Student: The target is an SCP2 sterol-binding domain-containing protein from Thiobacillus sp.

Target sequence: MKYASIALAAAAVFSTATHAATPMWSDEYTTQACETWNKDATLTTGLGDKWIKNDGGRGFKTIRIYRTECGEATQTEMKIVPKDGKAICEYGGAPKAAKMEYAFDYTMHATTEKWTEMGAGEYGPMKAMMFGRLKFVGPKVEAMTVMGPFETFLKLPGKIAGDKACPAK

Starting minibinder: QEVLTEEELEEIFDRIDPDTQSRMYSLVFAYYKAYNNGVTYSEETLRKEARKKDFDENEIQLILFMYKKFIKQ

Structure prediction before any mutation:
């Protein structure tokens, strides 16, 4: 009888209620992506030298992201800044930048399915760009110089829970 | 030379070993950098340079496809 009570006490430590995931690349999702960026040495250190310094003297670079089928109006934004030799995400959420300058900045989009595939690591950024999985506007030569960190960025959907609903405008 | 479809080019890309892919990227990046500096090579010249680097005909078509993708973006 008492050993059954002990077993029930152990079983009472069961799963907590699950929380519904936010829409992929929504404002809240992109806030989480910004936090996850800052924990990743490949992103912070790998982009912390030449990449972050190509900024037009502004002190930051902007990345905008959306899912193609949800439309450009659903884009969200990450603001990346140099700090202590690293590329740090200072802001992630709704667009705030007054202007995109595509000599330095990026706007990226892919369908939900393609973001999921890249997040799972099914293919890298070169295949994604060559065969239409990923579209972006931004400095192509620069992106080619940082393929390792670029791949890590594309894998973020594999690390952050997001659902398939389109973000609310 | 038989013109490969995009699906066939993707199949070739998937079969190529990482070292060969790296050599392809280096060549494509070099020509794309030249394009950004106002130097456009003919398709014939690109094919000749790829042959000098021991790429086969399928790989050459893939190199040209990748280059065209970059200059159109």
């Amino acid at each position: 009888m008492k050993y059954a009570s002990i077993a029930l006490a152990a079983a009472a430590v069961f799963s907590t209620a699950t929380h519904a995931a936010t829409p992929m690349w929504s404002d809240e999702y992109t806030t989480q992506a910004c936090e996850t960026w800052n924990k990743d040495a490949t992103l912070t250190t790998g982009l912390g030298d030449k990449w972050i310094k190509n900024d037009g003297g502004r002190g930051f670079k902007t990345i905008r992201i959306y899912r193609t089928e949800c439309g450009e109006a659903t884009q969200t934004e990450m603001k990346i800044v140099p700090k202590d030799g690293k590329a740090i995400c200072e802001y992630g959420g709704a667009p705030k930048a007054a202007k995109m300058e595509y000599a330095f900045d990026y706007t990226m989009h892919a369908t939900t399915e393609k973001w999921t595939e890249m997040g799972a690591g099914e293919y890298g950024p070169m295949k994604a760009m060559m065969f239409g999985r990923l579209k972006f506007v931004g400095p192509k030569v620069e992106a080619m110089t940082v393929m390792g960190p670029f791949e890590t960025f594309l894998k973020l959907p594999g690390k952050i829970a997001g659902d398939k609903a389109c973000p609310a405008k | 030379q038989e013109v490969l479809t995009e699906e066939e080019l993707e199949e070739i890309f998937d079969r190529i070993d990482p070292d060969t892919q790296s050599r392809m990227y280096s060549l494509v990046f070099a020509y794309y950098k030249a394009y950004n500096n106002g130097v456009t090579y003919s398709e014939e010249t690109l094919r000749k340079e790829a042959r000098k680097k021991d790429f086969d005909e399928n790989e050459i078509q893939l190199i040209l496809f990748m280059y065209k993708k970059f200059i159109k973006q």

All structures and outcomes here are computed predictions about the binding interface, not measurements.

Does F13→L/K33→G/F65→W make this binder stickier? Its F13 rests against target M126, K127 and F131, its F65 meets target M130 and F131, and its K33 has no lasting contact.

Tutor: No, it is predicted to be less sticky. L13 only grazes target K127 and F131, W65 keeps the same partners, and G33 stays clear. The smaller leucine may leave a gap, but this mutant cannot separate the three changes. The starting design remains the parent sequence.

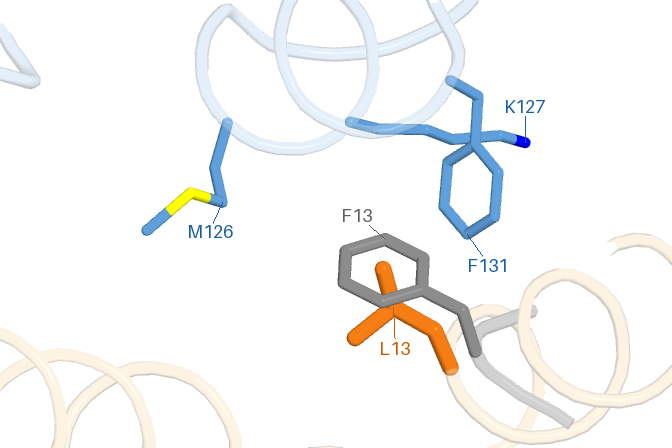
F13→L beside target M126, K127 and F131, with the old side chain gray, the new one orange and target residues blue. Here and below, any dashes link polar atoms that lie close in one sampled model; the text counts only contacts that most of the models share.

Student: Binder E10 lies against target K127 and F131 and forms salt bridges with K127 and R133. Should E10→L be avoided?

Tutor: Yes, predicted binding drops. L10 keeps only target F131, and although binder Y25 and V28 now reach target M130, other packing is lost. The likely cost is removing a negative charge beside the target's lysine and arginine.

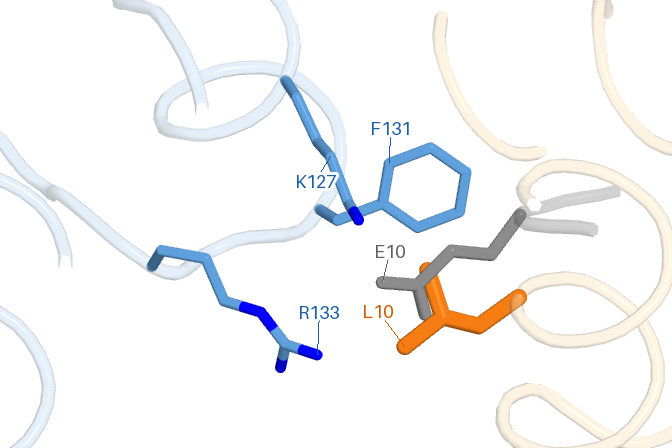
E10→L with target K127, F131 and R133.

Student: Binder E6, a turn earlier in helix 1, touches target F131. How does E6→A affect recognition of the target?

Tutor: Predicted recognition suffers. A6 makes no lasting contact, and binder F13 loses target M126, though binder L62 gains target F131. Alanine is probably too short to cover that aromatic ring.

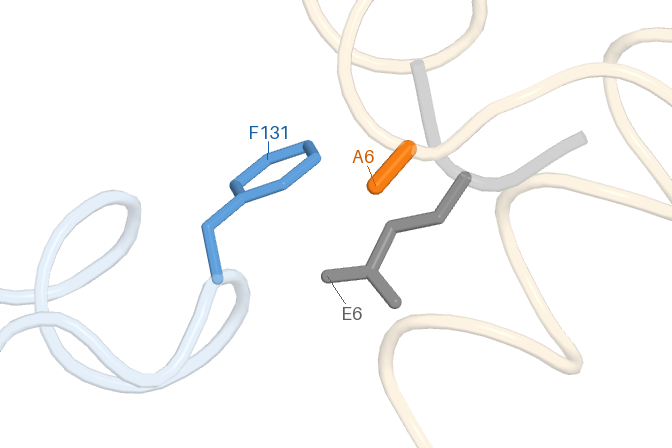
E6→A with target F131.

Student: Would E10→I, replacing the glutamate paired with target K127 and R133, be a step backward?

Tutor: Yes, modelled binding worsens greatly. Like leucine, isoleucine retains only target F131 and cannot form salt bridges. Its branching near the backbone may also suit the helix less well.

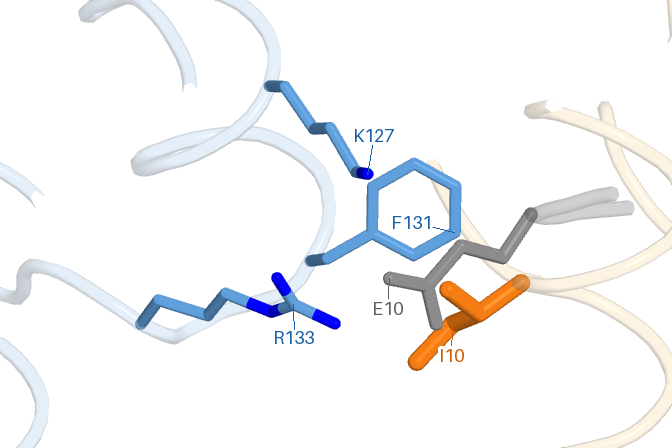
E10→I with target K127, F131 and R133.

Student: In helix 2, binder Y25 leans on target M126. True or false: compared with the parent sequence, Y25→L changes binding very little.

Tutor: False; predicted binding deteriorates. L25 still touches target M126, so the contacts do not explain the loss.

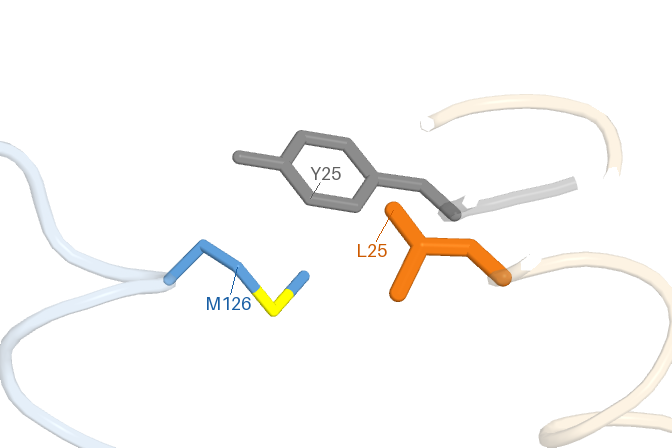
Y25→L with target M126.

Student: In helix 4, binder F65 sits against target M130 and F131. Would one anticipate weaker binding from F65→W alone?

Tutor: Yes, weaker binding is predicted. W65 keeps both partners, and binder Y25 even gains target M147, so the contacts offer no clear cause. The larger ring is unfavorable even without changes at binder positions 13 and 33.

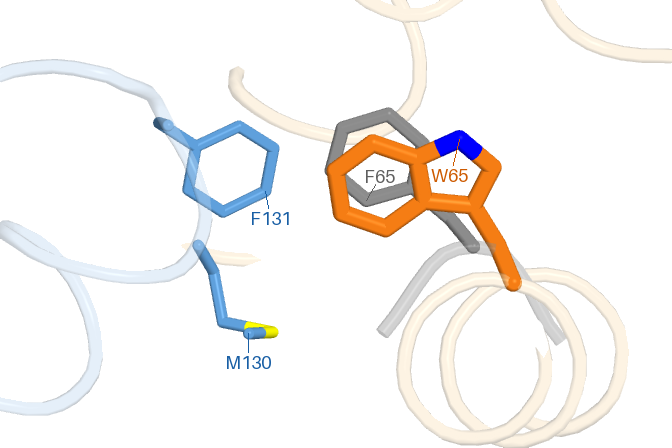
F65→W with target M130 and F131.

Student: Binder L9, in helix 1, rests on target F131. Does L9→V make the binder stickier?

Tutor: No, it is predicted to be far less sticky. V9 hardly reaches target F131. Nearby, binder E6 loses that ring and binder F13 loses target M126 and K127, while helices 2 and 4 gain some packing. The shorter side chain may disturb how helix 1 sits.

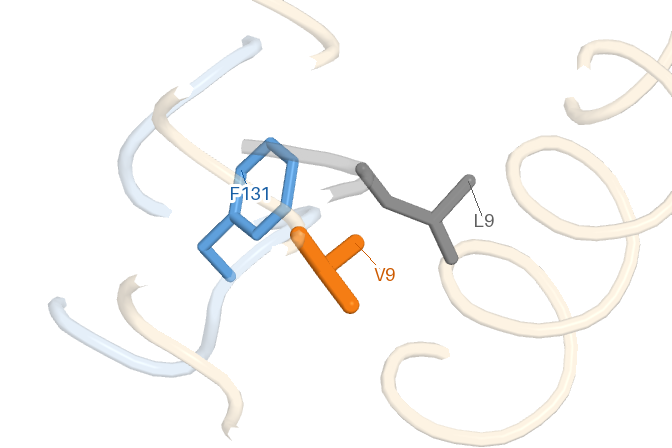
L9→V with target F131.

Student: Binder D14, also in helix 1, forms a salt bridge with target K127. Should D14→W be avoided?

Tutor: Yes, predicted binding drops sharply. The mutant cannot be placed reliably on the target, so its contacts are unknown. Exchanging a small acid for a bulky, neutral ring plausibly costs a useful charge pairing.

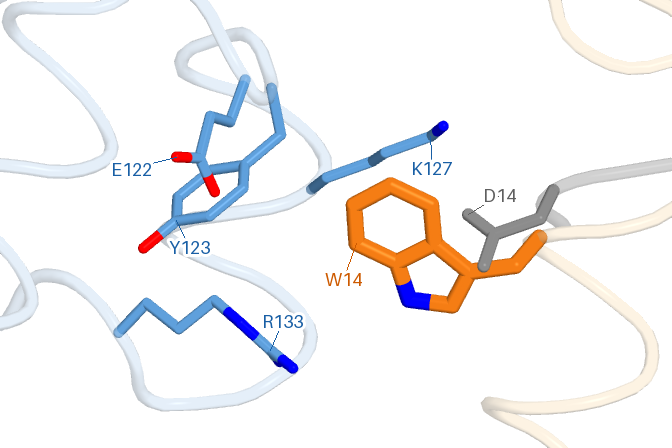
D14→W with target E122, Y123, K127 and R133.

Student: Binder F70, in helix 4, touches target M126, M130, K140 and M144. I wonder what F70→L does to recognition.

Tutor: Predicted recognition improves, and this mutant becomes the parent sequence. L70 keeps just target M130 and M144, but binder Y25 now lies against target M144 and M147 and hydrogen-bonds to the M144 backbone. A smaller side chain at 70 may let helix 2 settle closer, so a residue can lose contacts while the interface benefits.

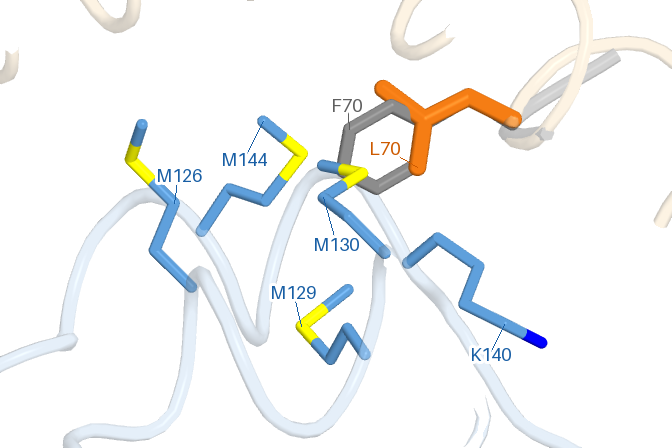
F70→L with target M126, M129, M130, K140 and M144.

Student: In this parent sequence, binder L9 only brushes target F131. Would L9→I be a step backward?

Tutor: Yes, computed binding worsens greatly. I9 also just skims the ring, but binder E6 loses target F131, binder F13 loses target K127, and binder Y25 loses its hydrogen bond. New packing elsewhere on target M130 and F131 apparently does not compensate. These side chains are the same size, so shape probably matters.

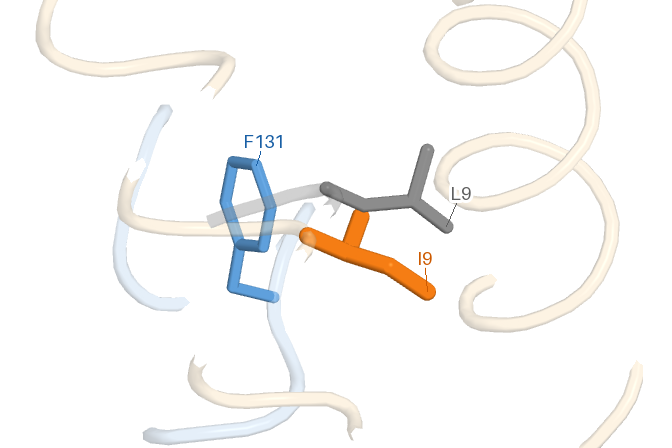
L9→I with target F131, the old binder overlaid on the new pose.

Student: Binder F13 spans target M126, K127 and F131. True or false: F13→S changes binding very little.

Tutor: False; predicted binding deteriorates severely. S13 touches only target F131, and binder Y25 loses its hold on target M144 and M147, hydrogen bond included. A small polar residue probably cannot fill this largely hydrophobic space, with effects reaching helix 2.

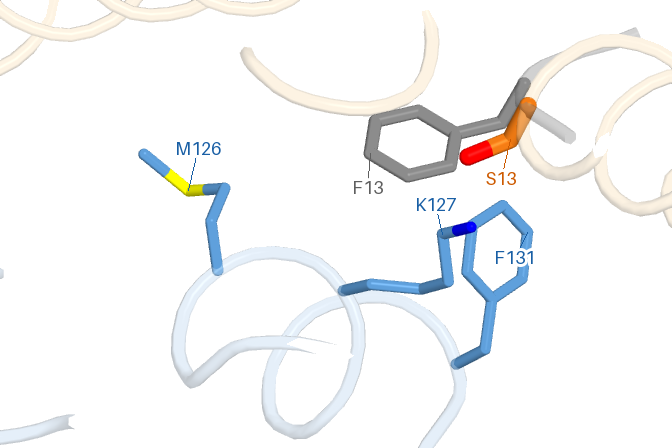
F13→S with target M126, K127 and F131.

Student: Binder Y25 touches target M126, M144 and M147 and hydrogen-bonds to the M144 backbone. Would one expect the Y25→K mutant to bind less well?

Tutor: Yes, weaker binding is expected. K25 retains only target M126, and binder Y32 and M66 also lose packing, although binder Q73 gains a hydrogen bond to target K140. A flexible, charged chain seems a poor substitute for a ring among these methionines.

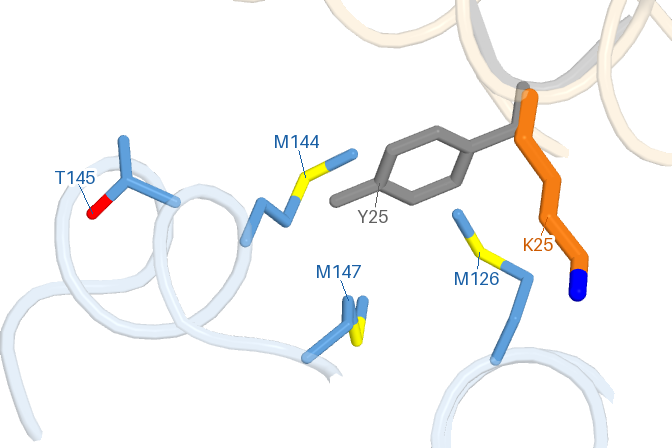
Y25→K with target M126, M144, T145 and M147.

Student: Does F13→W, at the position facing target M126, K127 and F131, make the binder stickier?

Tutor: Yes, it is predicted to be stickier, and W13 joins L70 in the parent sequence. Tryptophan has the same partners, but its broader ring may cover them more fully. That fits the losses with serine and with the mutant containing L13.

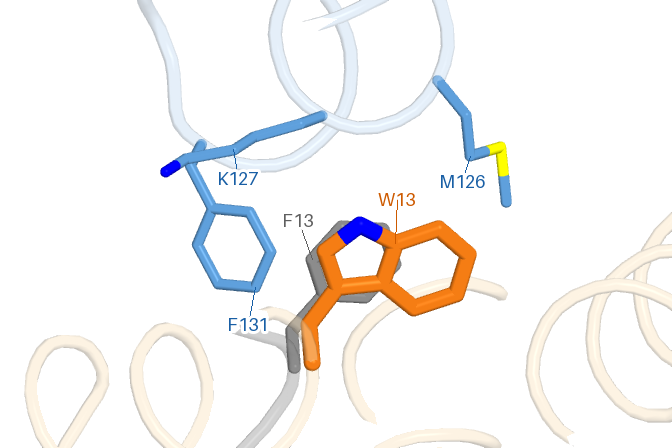
F13→W with target M126, K127 and F131.

Student: Binder E7, in helix 1, has no consistent contact with the target. Should E7→D be avoided?

Tutor: Not necessarily; it is predicted to be neutral. D7 also stays clear and keeps the negative charge, which probably explains why. The parent sequence retains E7.

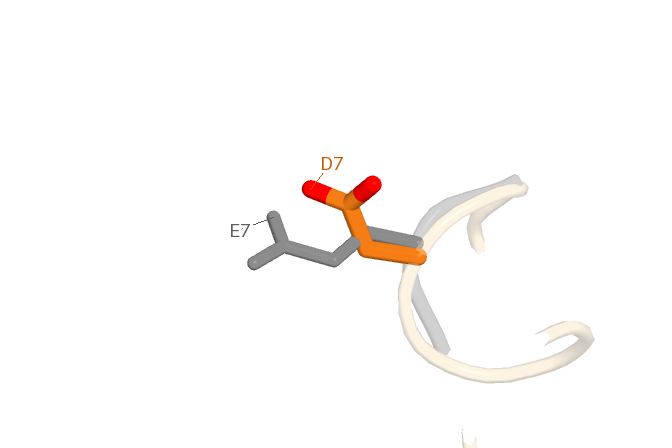
E7→D, with no target residue near enough to draw.

Student: Binder E10 still pairs with target K127 and R133 and touches F131. With W13 and L70 present, how does E10→I affect recognition?

Tutor: Modelled recognition suffers. I10 keeps only target F131, while binder L9 loses that ring and binder M66 loses target M126. The salt bridges appear to matter in this parent sequence too.

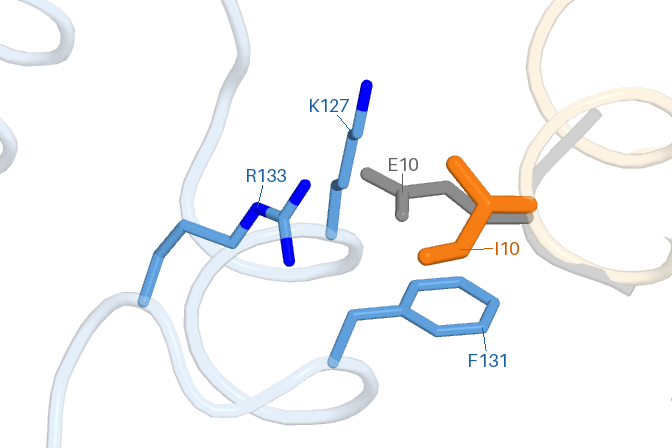
E10→I beside target K127, F131 and R133.

Student: Would E10→R/F29→K/L62→M be a step backward? Binder E10 holds those salt bridges, binder F29 meets target V141, M144 and T145, and binder L62 grazes target F131.

Tutor: Yes, predicted binding worsens greatly, and the binder sits differently. R10 now meets target V141 and E142, K29 meets target M130 and F131, and M62 meets target V141. Arginine may be repelled from the target's basic patch, and lysine may suit the hydrophobic surface poorly, but no single change can be blamed.

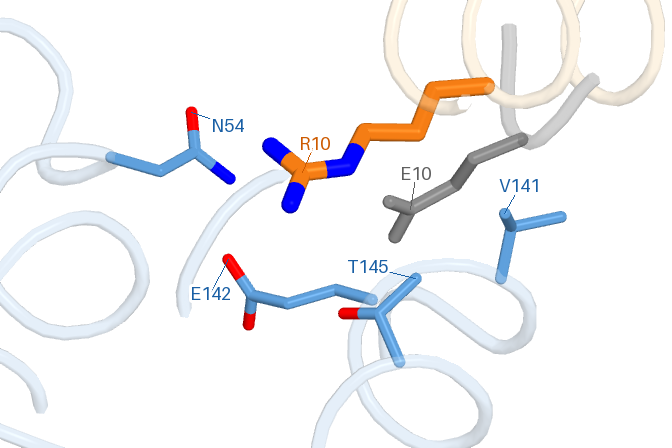
E10→R with target N54, V141, E142 and T145, the old binder overlaid on the new pose.

Student: In the current parent sequence, L9 again rests against target F131. True or false: L9→F changes binding very little.

Tutor: False; computed binding deteriorates sharply. F9 makes only glancing contact with target F131, while binder K33 loses target V141 and binder M66 loses target M126. Together with valine and isoleucine, this suggests a space fitted to leucine's shape.

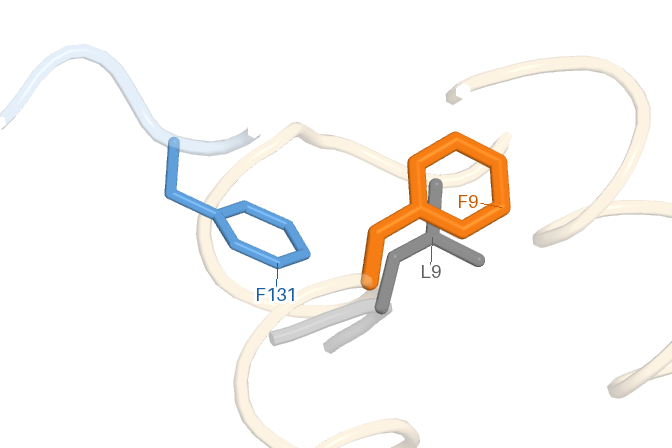
L9→F with target F131.

Student: Along helix 2, Y25 touches target M126, M144 and M147 and bonds to the M144 backbone, F29 meets target V141, M144 and T145, and Y32 meets target K140, V141 and M144. Would one anticipate weaker binding from Y25→H/F29→Y/Y32→F?

Tutor: No, better binding is predicted, and all three changes enter the parent sequence. H25 gives up target M126 but keeps the hydrogen bond and its other partners, while Y29 and F32 keep their predecessors' contacts. The new rings may fit around target M144 more closely, but the contacts do not explain the gain or show which change supplies it.

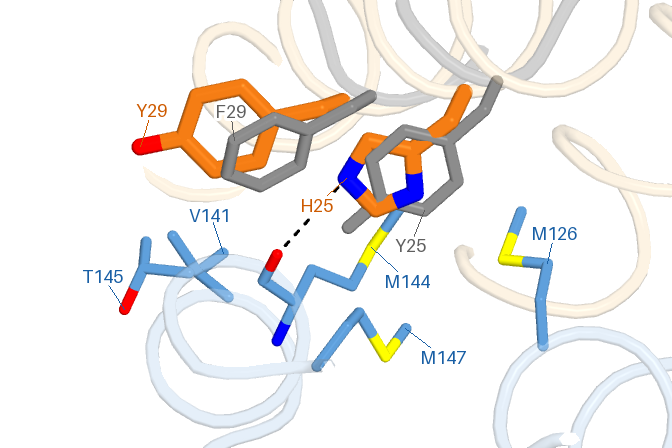
Y25→H/F29→Y with target M126, V141, M144, T145 and M147.

Student: Which design comes out best overall?

Tutor: The one carrying F13→W/Y25→H/F29→Y/Y32→F/F70→L. It is predicted to bind far better than the starting design, with a confidently modelled interface.

Final sequence: QEVLTEEELEEIWDRIDPDTQSRMHSLVYAYFKAYNNGVTYSEETLRKEARKKDFDENEIQLILFMYKKLIKQ

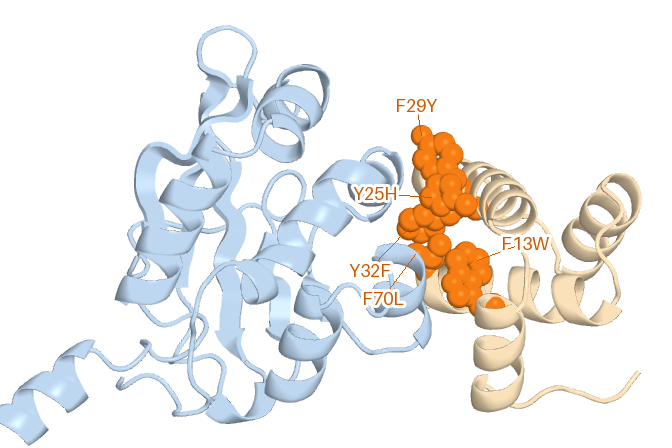
The whole final complex, with the target pale blue, the binder pale orange and side chains that differ from the start as orange spheres.

Student: What does this target want from a binder?

Tutor: The predictions favor close packing over the target's methionine-rich helical surface and F131, with acids beside its K127 and R133. On binder helix 1, that means E10 and D14 for the salt bridges, E6 and L9 against target F131, and a large aromatic at 13, preferably tryptophan.

On binder helix 2, they favor rings at 25, 29 and 32 around target M144, with position 25 able to hydrogen-bond to its backbone. H25, Y29 and F32 are supported only as a set. On helix 4, they prefer phenylalanine to tryptophan at 65 and leucine to phenylalanine at 70, so extra bulk pays only where it fits.

They argue against removing the acids at binder positions 10 and 14, shrinking 6 or 13, putting leucine or lysine at 25, and exchanging L9 for valine, isoleucine or phenylalanine, however conservative those changes look.